Designing a small helical binder for a CpXC domain-containing protein

The target is a CpXC domain-containing protein, or possibly one domain of it. Its binding site combines an acidic stretch, a patch of strands, and a helical surface bearing hydrophobic side chains and lysines. The binder has 64 residues and three helices.

Target sequence: MKFFASDDWKCPKCGTENYIADSVNEIVPNKTVRELEEENIDVPFECDNCGYKEVILVGYNEEKDRFVVDYFGTKLFRNCKKKREQILKDANLL

Starting binder: MRRSARRKVFEFFEENDEATKERFVDLFDEEADREMENAPDEEVDRVFDEIAERVLRKVLASQQ

Predicted complex (target, then binder):
Amino acid sequence: MKFFASDDWKCPKCGTENYIADSVNEIVPNKTVRELEEENIDVPFECDNCGYKEVILVGYNEEKDRFVVDYFGTKLFRNCKKKREQILKDANLL
Amino acid sequence: MRRSARRKVFEFFEENDEATKERFVDLFDEEADREMENAPDEEVDRVFDEIAERVLRKVLASQQ
Repeated sequence: MKFFASDDWKCPKCGTENYIADSVNEIVPNKTVRELEEENIDVPFECDNCGYKEVILVGYNEEKDRFVVDYFGTKLFRNCKKKREQILKDANLL
Repeated sequence: MRRSARRKVFEFFEENDEATKERFVDLFDEEADREMENAPDEEVDRVFDEIAERVLRKVLASQQ
């Protein structure tokens, strides 16, 4: 089973770089590269340093063969409280 | 499903400057505040995608 590389996520509250590749790979174990190119993945995550909770939006970049963090897309979720809370609750972070 | 609204927005953010991306976010937030508050839970994803596509069109049209 392929392990997908991922960029780190910088916490907007404390600035700590967080390793998120394990979390990404827990979400995508049965997806093909084609499926990853058609939709982005929502990664509920809690900052290792300060505990800030985020729904991190990541997209697979085929040219780099890794996931990159979509910081602007993540902002969209931050302000969509209903959607954000639903995802965090389902991941037991709320 | 080939290209979701979220995938299109992701590609837009990869290809545009910071000012354009901030404008997208500001417009999206304005429309989402009006439309997501009243959306039934079962329609939240659809309404989100509709707003994203509409705002994308507005931002791209203003670049002409």

All structures and outcomes here are computed, not measured, and each effect comes from comparing predicted interfaces. Every step edits the current lead, meaning the best binder so far, and is judged against it. Residues belong to the binder unless marked as the target's.

Problem 1. What is the expected binding outcome of Arg6Ile with Arg7Phe?

Solution. Probably diminished binding. In the first helix, Arg6 forms a salt bridge with target Asp42, while Arg7 hydrogen-bonds to the backbone of target Glu37 and Tyr60. Hydrophobic replacements can make neither kind of bond, which may be why the variant cannot be placed reliably.

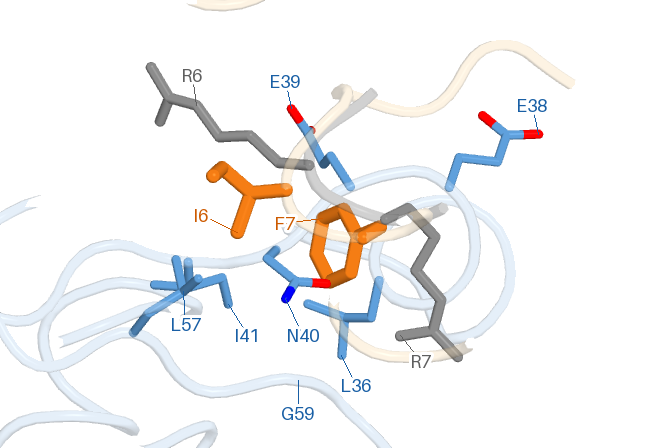
Arg6Ile and Arg7Phe near target Glu38, Asn40 and Leu57, with old side chains gray, new ones orange and target residues blue. Dashes in these pictures mark polar contacts in a single prediction; some don't hold up in repeat predictions, and the text doesn't count them.

Problem 2. What's the effect of Arg3His with Asp29Phe on binding?

Solution. Negative, by prediction. Arg3, in the opening loop, only grazes the target, but Asp29 in the second helix hydrogen-bonds to target Asn79. Phenylalanine cannot keep that bond, a plausible cost, though the new binding arrangement is uncertain.

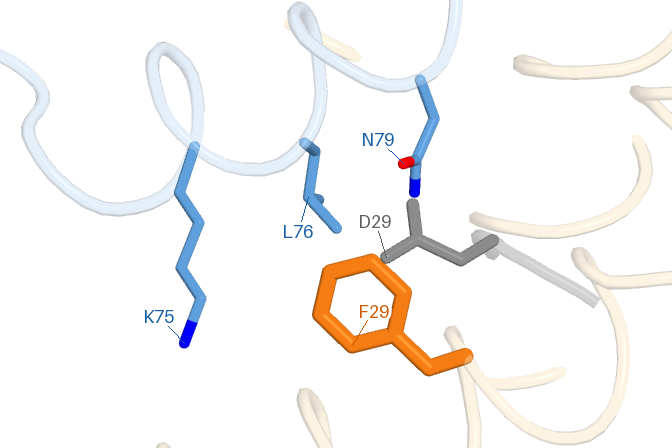
Asp29Phe beside target Lys75, Leu76 and Asn79.

Problem 3. How do Arg7Lys and Val55Thr affect complex formation?

Solution. They are predicted to leave it about unaffected and are not carried forward. Lysine keeps the bond to the backbone of target Glu37 but loses the one to target Tyr60, and position 55 in the third helix makes no lasting contact either way. The backbone pairing of Ser4 with target Glu38 and the salt bridge from Glu22 to target Lys75 also go, at no evident net cost.

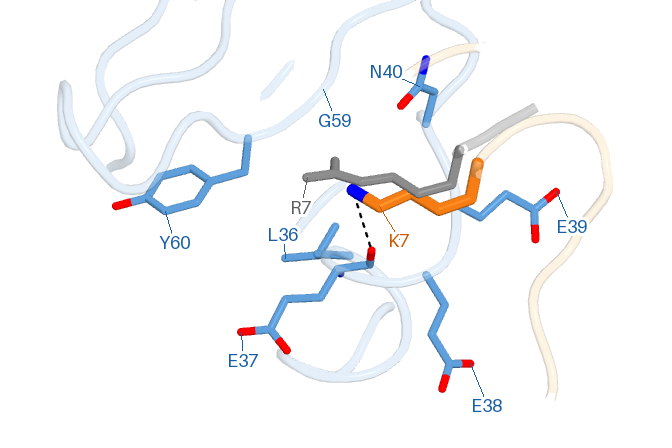
Arg7Lys near target Glu37, Glu38 and Tyr60.

Problem 4. Would Val25Glu with Phe28Met give a stronger or weaker binder?

Solution. Weaker, as modelled. Both original residues rest on target Leu76 from the second helix, and Phe28 also reaches target Cys80. No dependable pose emerges, but a charge and a flexible chain may suit this hydrophobic patch poorly. Neither edit can be blamed alone, and the starting binder remains the current lead.

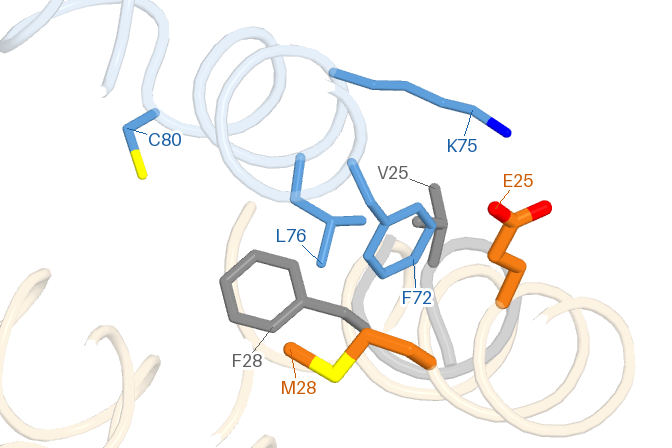
Val25Glu and Phe28Met near target Phe72, Leu76 and Cys80.

Problem 5. What is the expected binding outcome of Met1Gln with Arg6Gln?

Solution. Probably much improved binding, and both edits enter the current lead. Gln6 still lies against target Phe77. It gives up the salt bridge to target Asp42, but also removes a positive charge from beside target Lys83, and relief of that repulsion may outweigh the loss. Position 1 has little contact before or after, while Val25 gains contact with target Lys75.

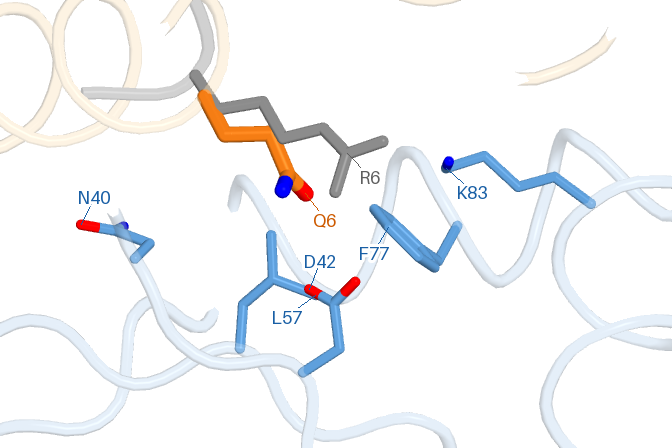
Arg6Gln among target Asp42, Phe77 and Lys83.

Problem 6. What's the effect of Arg7Lys with Glu14Gln on binding?

Solution. Strongly negative, by prediction. Arg7 bonds to two parts of the target backbone, and Glu14, further along the first helix, bonds to target Asn61. Both replacements could still form hydrogen bonds, and without a trustworthy pose the size of the drop is unexplained.

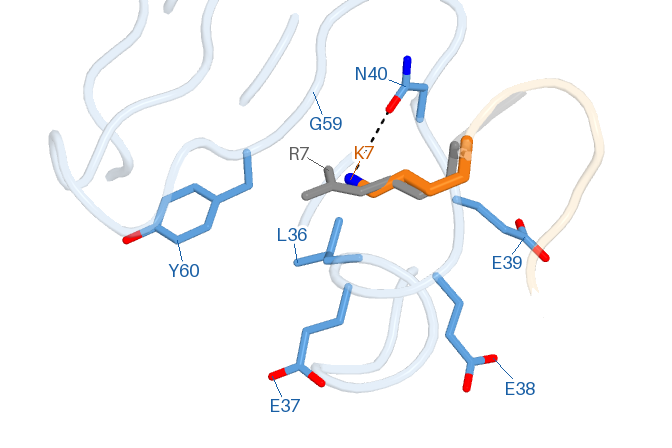
Arg7Lys beside target Glu37, Glu39 and Tyr60.

Problem 7. How do Arg7Lys and Lys21Arg affect complex formation?

Solution. It is predicted to be strongly disfavoured. Lys21 in the second helix leans on target Phe72. Both edits preserve charge, yet the variant finds no reliable placement, suggesting that side-chain shape or bonding geometry matters in this lead.

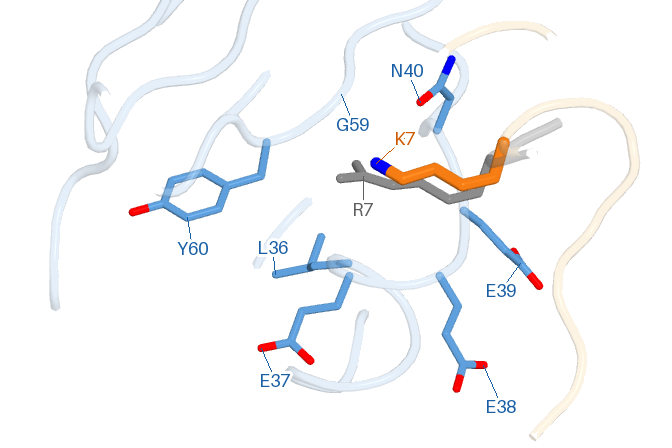
Arg7Lys with target Leu36 through Asn40, Gly59 and Tyr60.

Problem 8. Would Arg3Asp with Phe13Trp give a stronger or weaker binder?

Solution. Much weaker, as modelled. Phe13 in the first helix fits against target Phe72, Gly73 and Leu76, where tryptophan may be too large. Asp3 could also be repelled by target Glu37 and Glu38. The predicted complex is too uncertain to settle either idea.

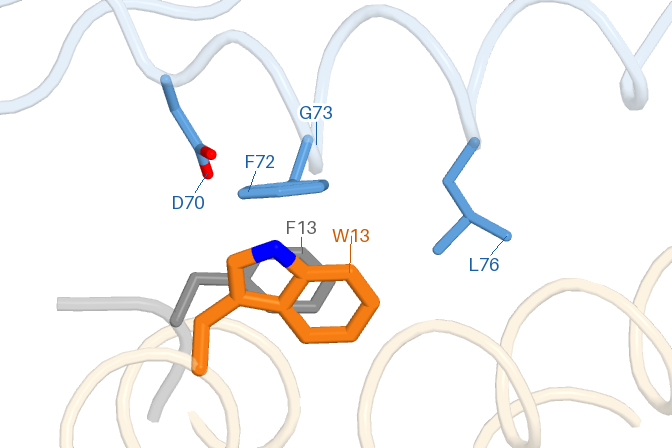
Phe13Trp near target Phe72, Gly73 and Leu76.

Problem 9. What is the expected binding outcome of Gln6Arg with Lys21Arg?

Solution. Probably greatly diminished binding. Arg6 recovers its salt bridge to target Asp42 and Arg21 stays against target Phe72, but Phe13 loses target Gly73, Glu18 loses target Phe72, and Asp41 loses target Gln86. Together with step 5, this suggests that glutamine suits position 6 better than arginine, though neither step isolates it.

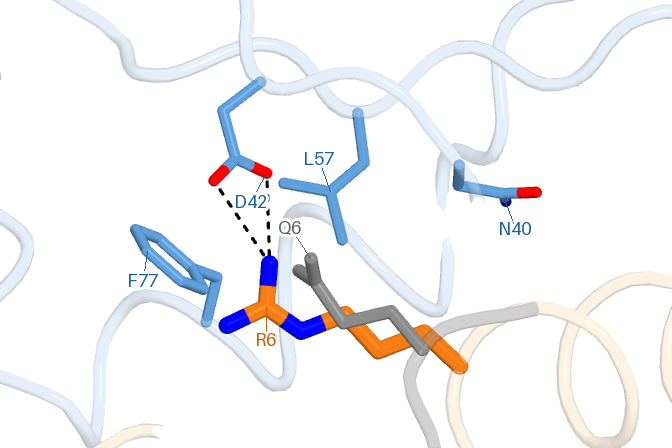
Gln6Arg near target Asn40, Asp42 and Phe77.

Problem 10. What's the effect of Asp29Ala with Asp41Leu on binding?

Solution. The predicted effect is strongly negative. Ala29 drops the hydrogen bond to target Asn79. In the third helix, Leu41 merely rests on target Lys82 and Lys83, whereas aspartate forms a salt bridge with the former. The binder shifts and Ser4 loses its backbone pairing, so these polar contacts may help hold it in place.

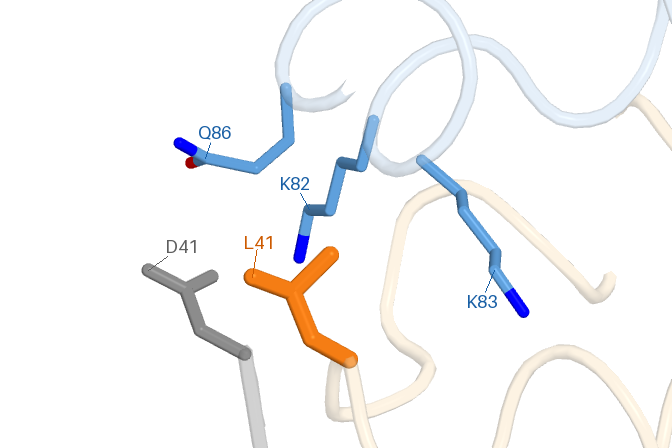
Asp41Leu beside target Lys82, Lys83 and Gln86.

Problem 11. How do Glu22Gln and Phe48Leu affect complex formation?

Solution. It is predicted to be favoured, and both edits are kept. Position 22 in the second helix gives up target Phe72 and a salt bridge to target Lys75. In the third helix, Phe48 presses against target Phe77, Cys80 and Lys83, whereas leucine only brushes the surface. The binder repositions: Gln6 moves from target Phe77 to target Asn40 and Leu57, and Arg7 gains a hydrogen bond to target Asn40. A better seat for the first helix may repay the local losses.

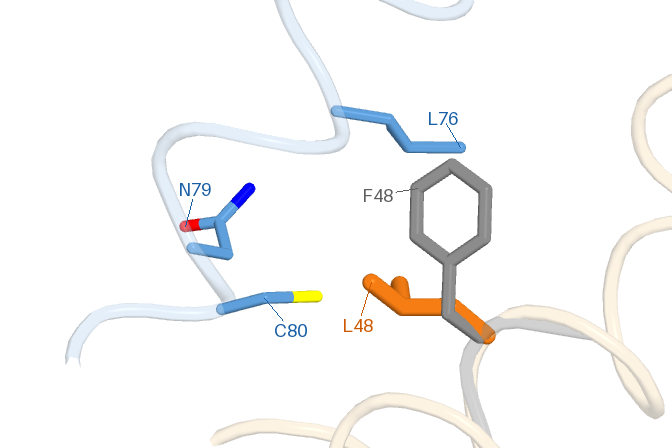
Phe48Leu near target Leu76, Asn79 and Cys80.

Problem 12. Would Arg7Lys with Glu14Gln make the current lead a stronger or weaker binder?

Solution. Stronger, as modelled, and both edits carry forward. Lys7 keeps the bond to target Asn40, bonds to the backbone of target Leu36 instead of Tyr60, and lies along target Glu37 to Glu39, which complement its charge. Gln14 retains target Asn61 but loses target Val68 and a salt bridge to target Lys64. This same pair fares badly in step 6, so its value appears to depend on the shifted pose.

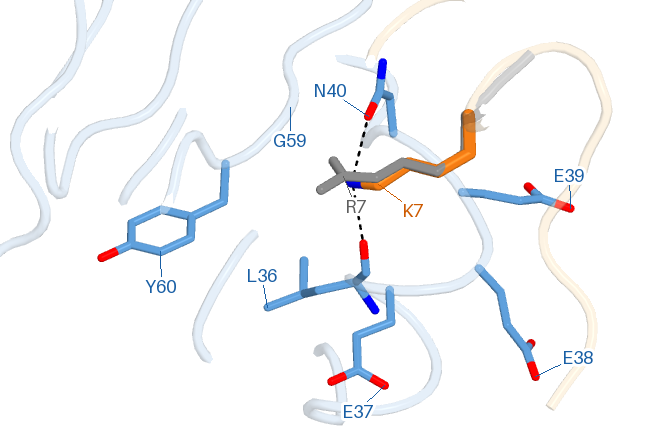
Arg7Lys among target Leu36, Glu38 and Asn40.

Problem 13. What is the expected binding outcome of Val44Ser with Asp45Ile?

Solution. Probably diminished binding. In the third helix, serine loses most of valine's contact with target Asn79. Ile45 still meets target Cys80 and Lys83 but cannot form aspartate's salt bridge with that lysine. Either loss could contribute.

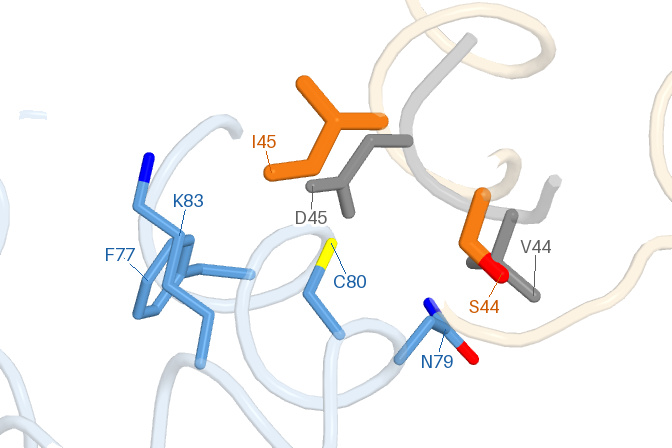
Val44Ser and Asp45Ile near target Asn79, Cys80 and Lys83.

Problem 14. What's the effect of Gln1Arg with Phe28Ile on binding?

Solution. Strongly negative, by prediction. Position 1 leaves target Arg34 for target Glu37 and a salt bridge with target Glu62. Phe28 spans target Phe72 and Leu76, while isoleucine reaches only the former. A new charge pair at the chain's tip may be poor compensation for lost hydrophobic packing.

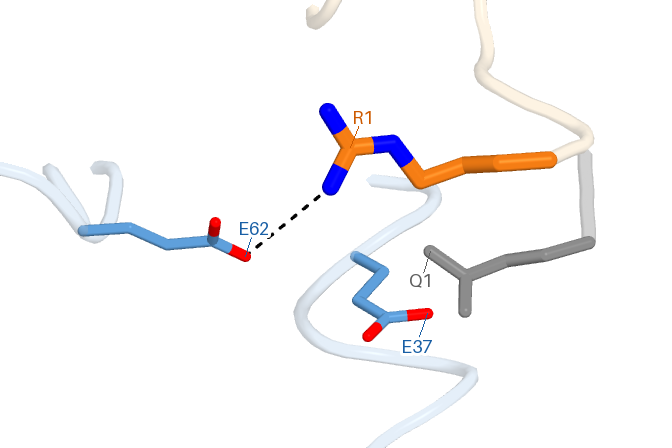
Gln1Arg with target Glu37 and Glu62.

Problem 15. How do Ser4Lys and Gln14Tyr affect complex formation?

Solution. It is predicted to be strongly disfavoured. Lys4 loses the hydrogen bonds that tie the opening loop to the backbone of target Glu38, and Tyr14 touches target Asn61 without bonding to it. Gln6 also leaves target Leu57. These losses seem to outweigh a new salt bridge from Arg3 to target Asp42.

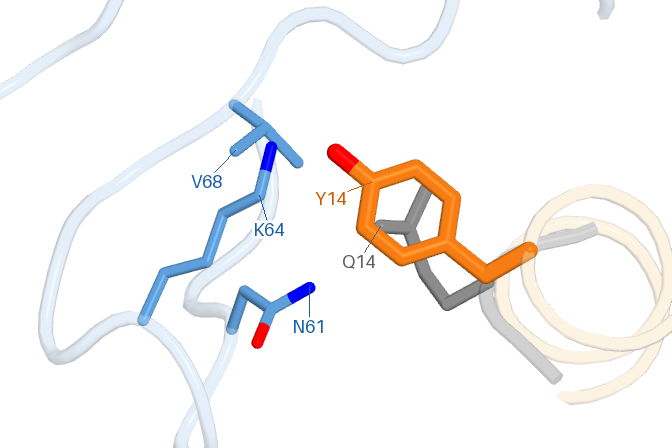
Gln14Tyr near target Asn61, Lys64 and Val68.

Problem 16. Would Arg3Asn with Leu48Ser give a stronger or weaker binder?

Solution. Much weaker, as modelled. Both positions lose only glancing contacts, which hardly explains the drop. The effect may be indirect, since Ser4 loses its backbone pairing, Gln6 leaves target Leu57 and Lys7 leaves target Glu37.

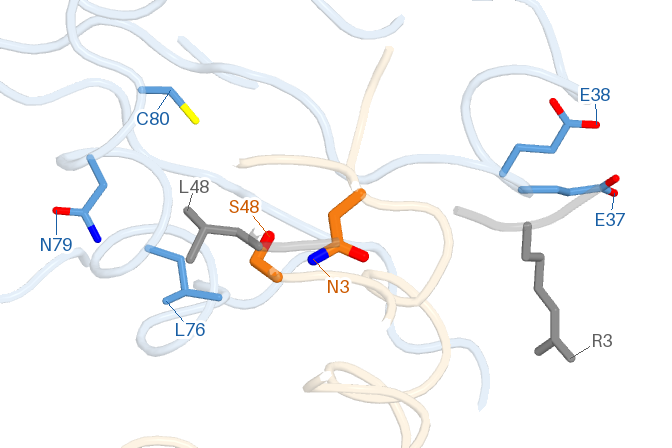
Arg3Asn and Leu48Ser with target Glu37, Glu38, Leu76 and Cys80.

Problem 17. What is the expected binding outcome of Lys7His with Phe24Val?

Solution. Probably greatly diminished binding. Histidine, shorter and mostly uncharged, still bonds to target Asn40 but loses target Leu36 and Glu37, and Ser4 loses its bonds to target Glu38. In the second helix, valine falls short of target Phe72, which Phe24 reaches. Both parts of the interface may therefore suffer.

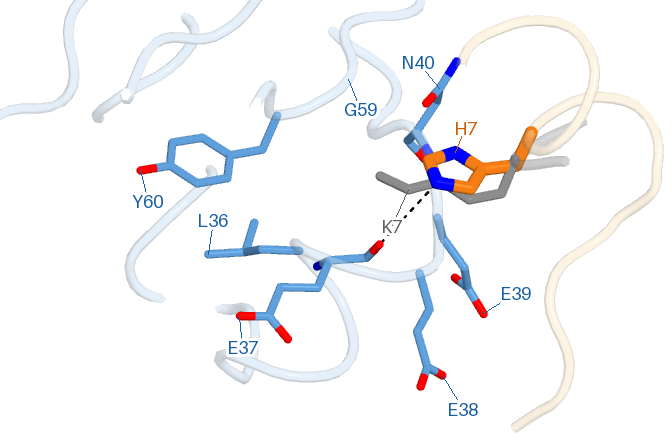
Lys7His near target Leu36, Glu38 and Asn40.

Problem 18. What's the effect of Ser4Tyr with Phe10Tyr on binding?

Solution. The predicted effect is strongly negative, with no credible pose. Phe10 in the first helix nestles among target Asn40, Gly59, Val68 and Asp70, where an added hydroxyl may not fit. Tyrosine at position 4 could equally disrupt serine's close bonding to the target backbone.

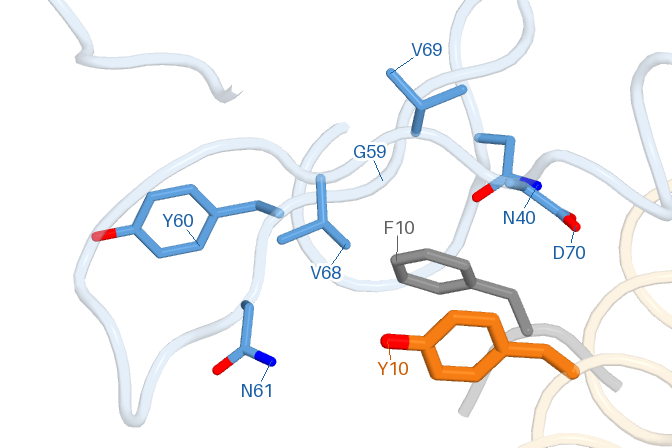
Phe10Tyr among target Asn40, Gly59, Val68 and Asp70.

The best design overall comes from step 12 and is predicted to bind far better than the start, with a confidently modelled interface. It carries Met1Gln, Arg6Gln, Arg7Lys, Glu14Gln, Glu22Gln and Phe48Leu.

Final binder: QRRSAQKKVFEFFQENDEATKQRFVDLFDEEADREMENAPDEEVDRVLDEIAERVLRKVLASQQ

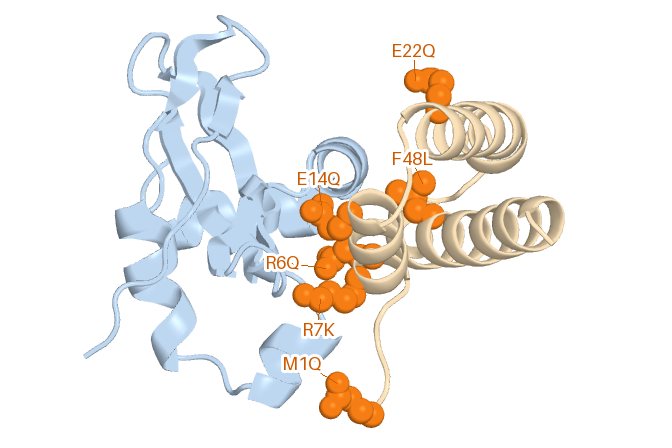
The whole final complex, with the target pale blue, the binder pale orange and the changed side chains as orange spheres.

What does this target want? Along its acidic stretch and strands, the predictions favour well-placed hydrogen bonds: a small serine at position 4 for target Glu38, a neutral glutamine at 6 for target Asn40, and a bonding partner at 14 for target Asn61. They favour a long, positive side chain at 7, with the choice of lysine or arginine apparently depending on the pose. Phe10 covers the strands, Phe13, Phe24, Val25 and Phe28 gather around target Phe72, and an acid at 45 pairs with target Lys83.

The predictions argue against bulky residues at 4, arginine at 6, resizing those phenylalanines, and replacing interface aspartates with hydrophobic residues. An added salt bridge does not guarantee a predicted gain. Because the edits always come in pairs, each single-position preference remains an inference.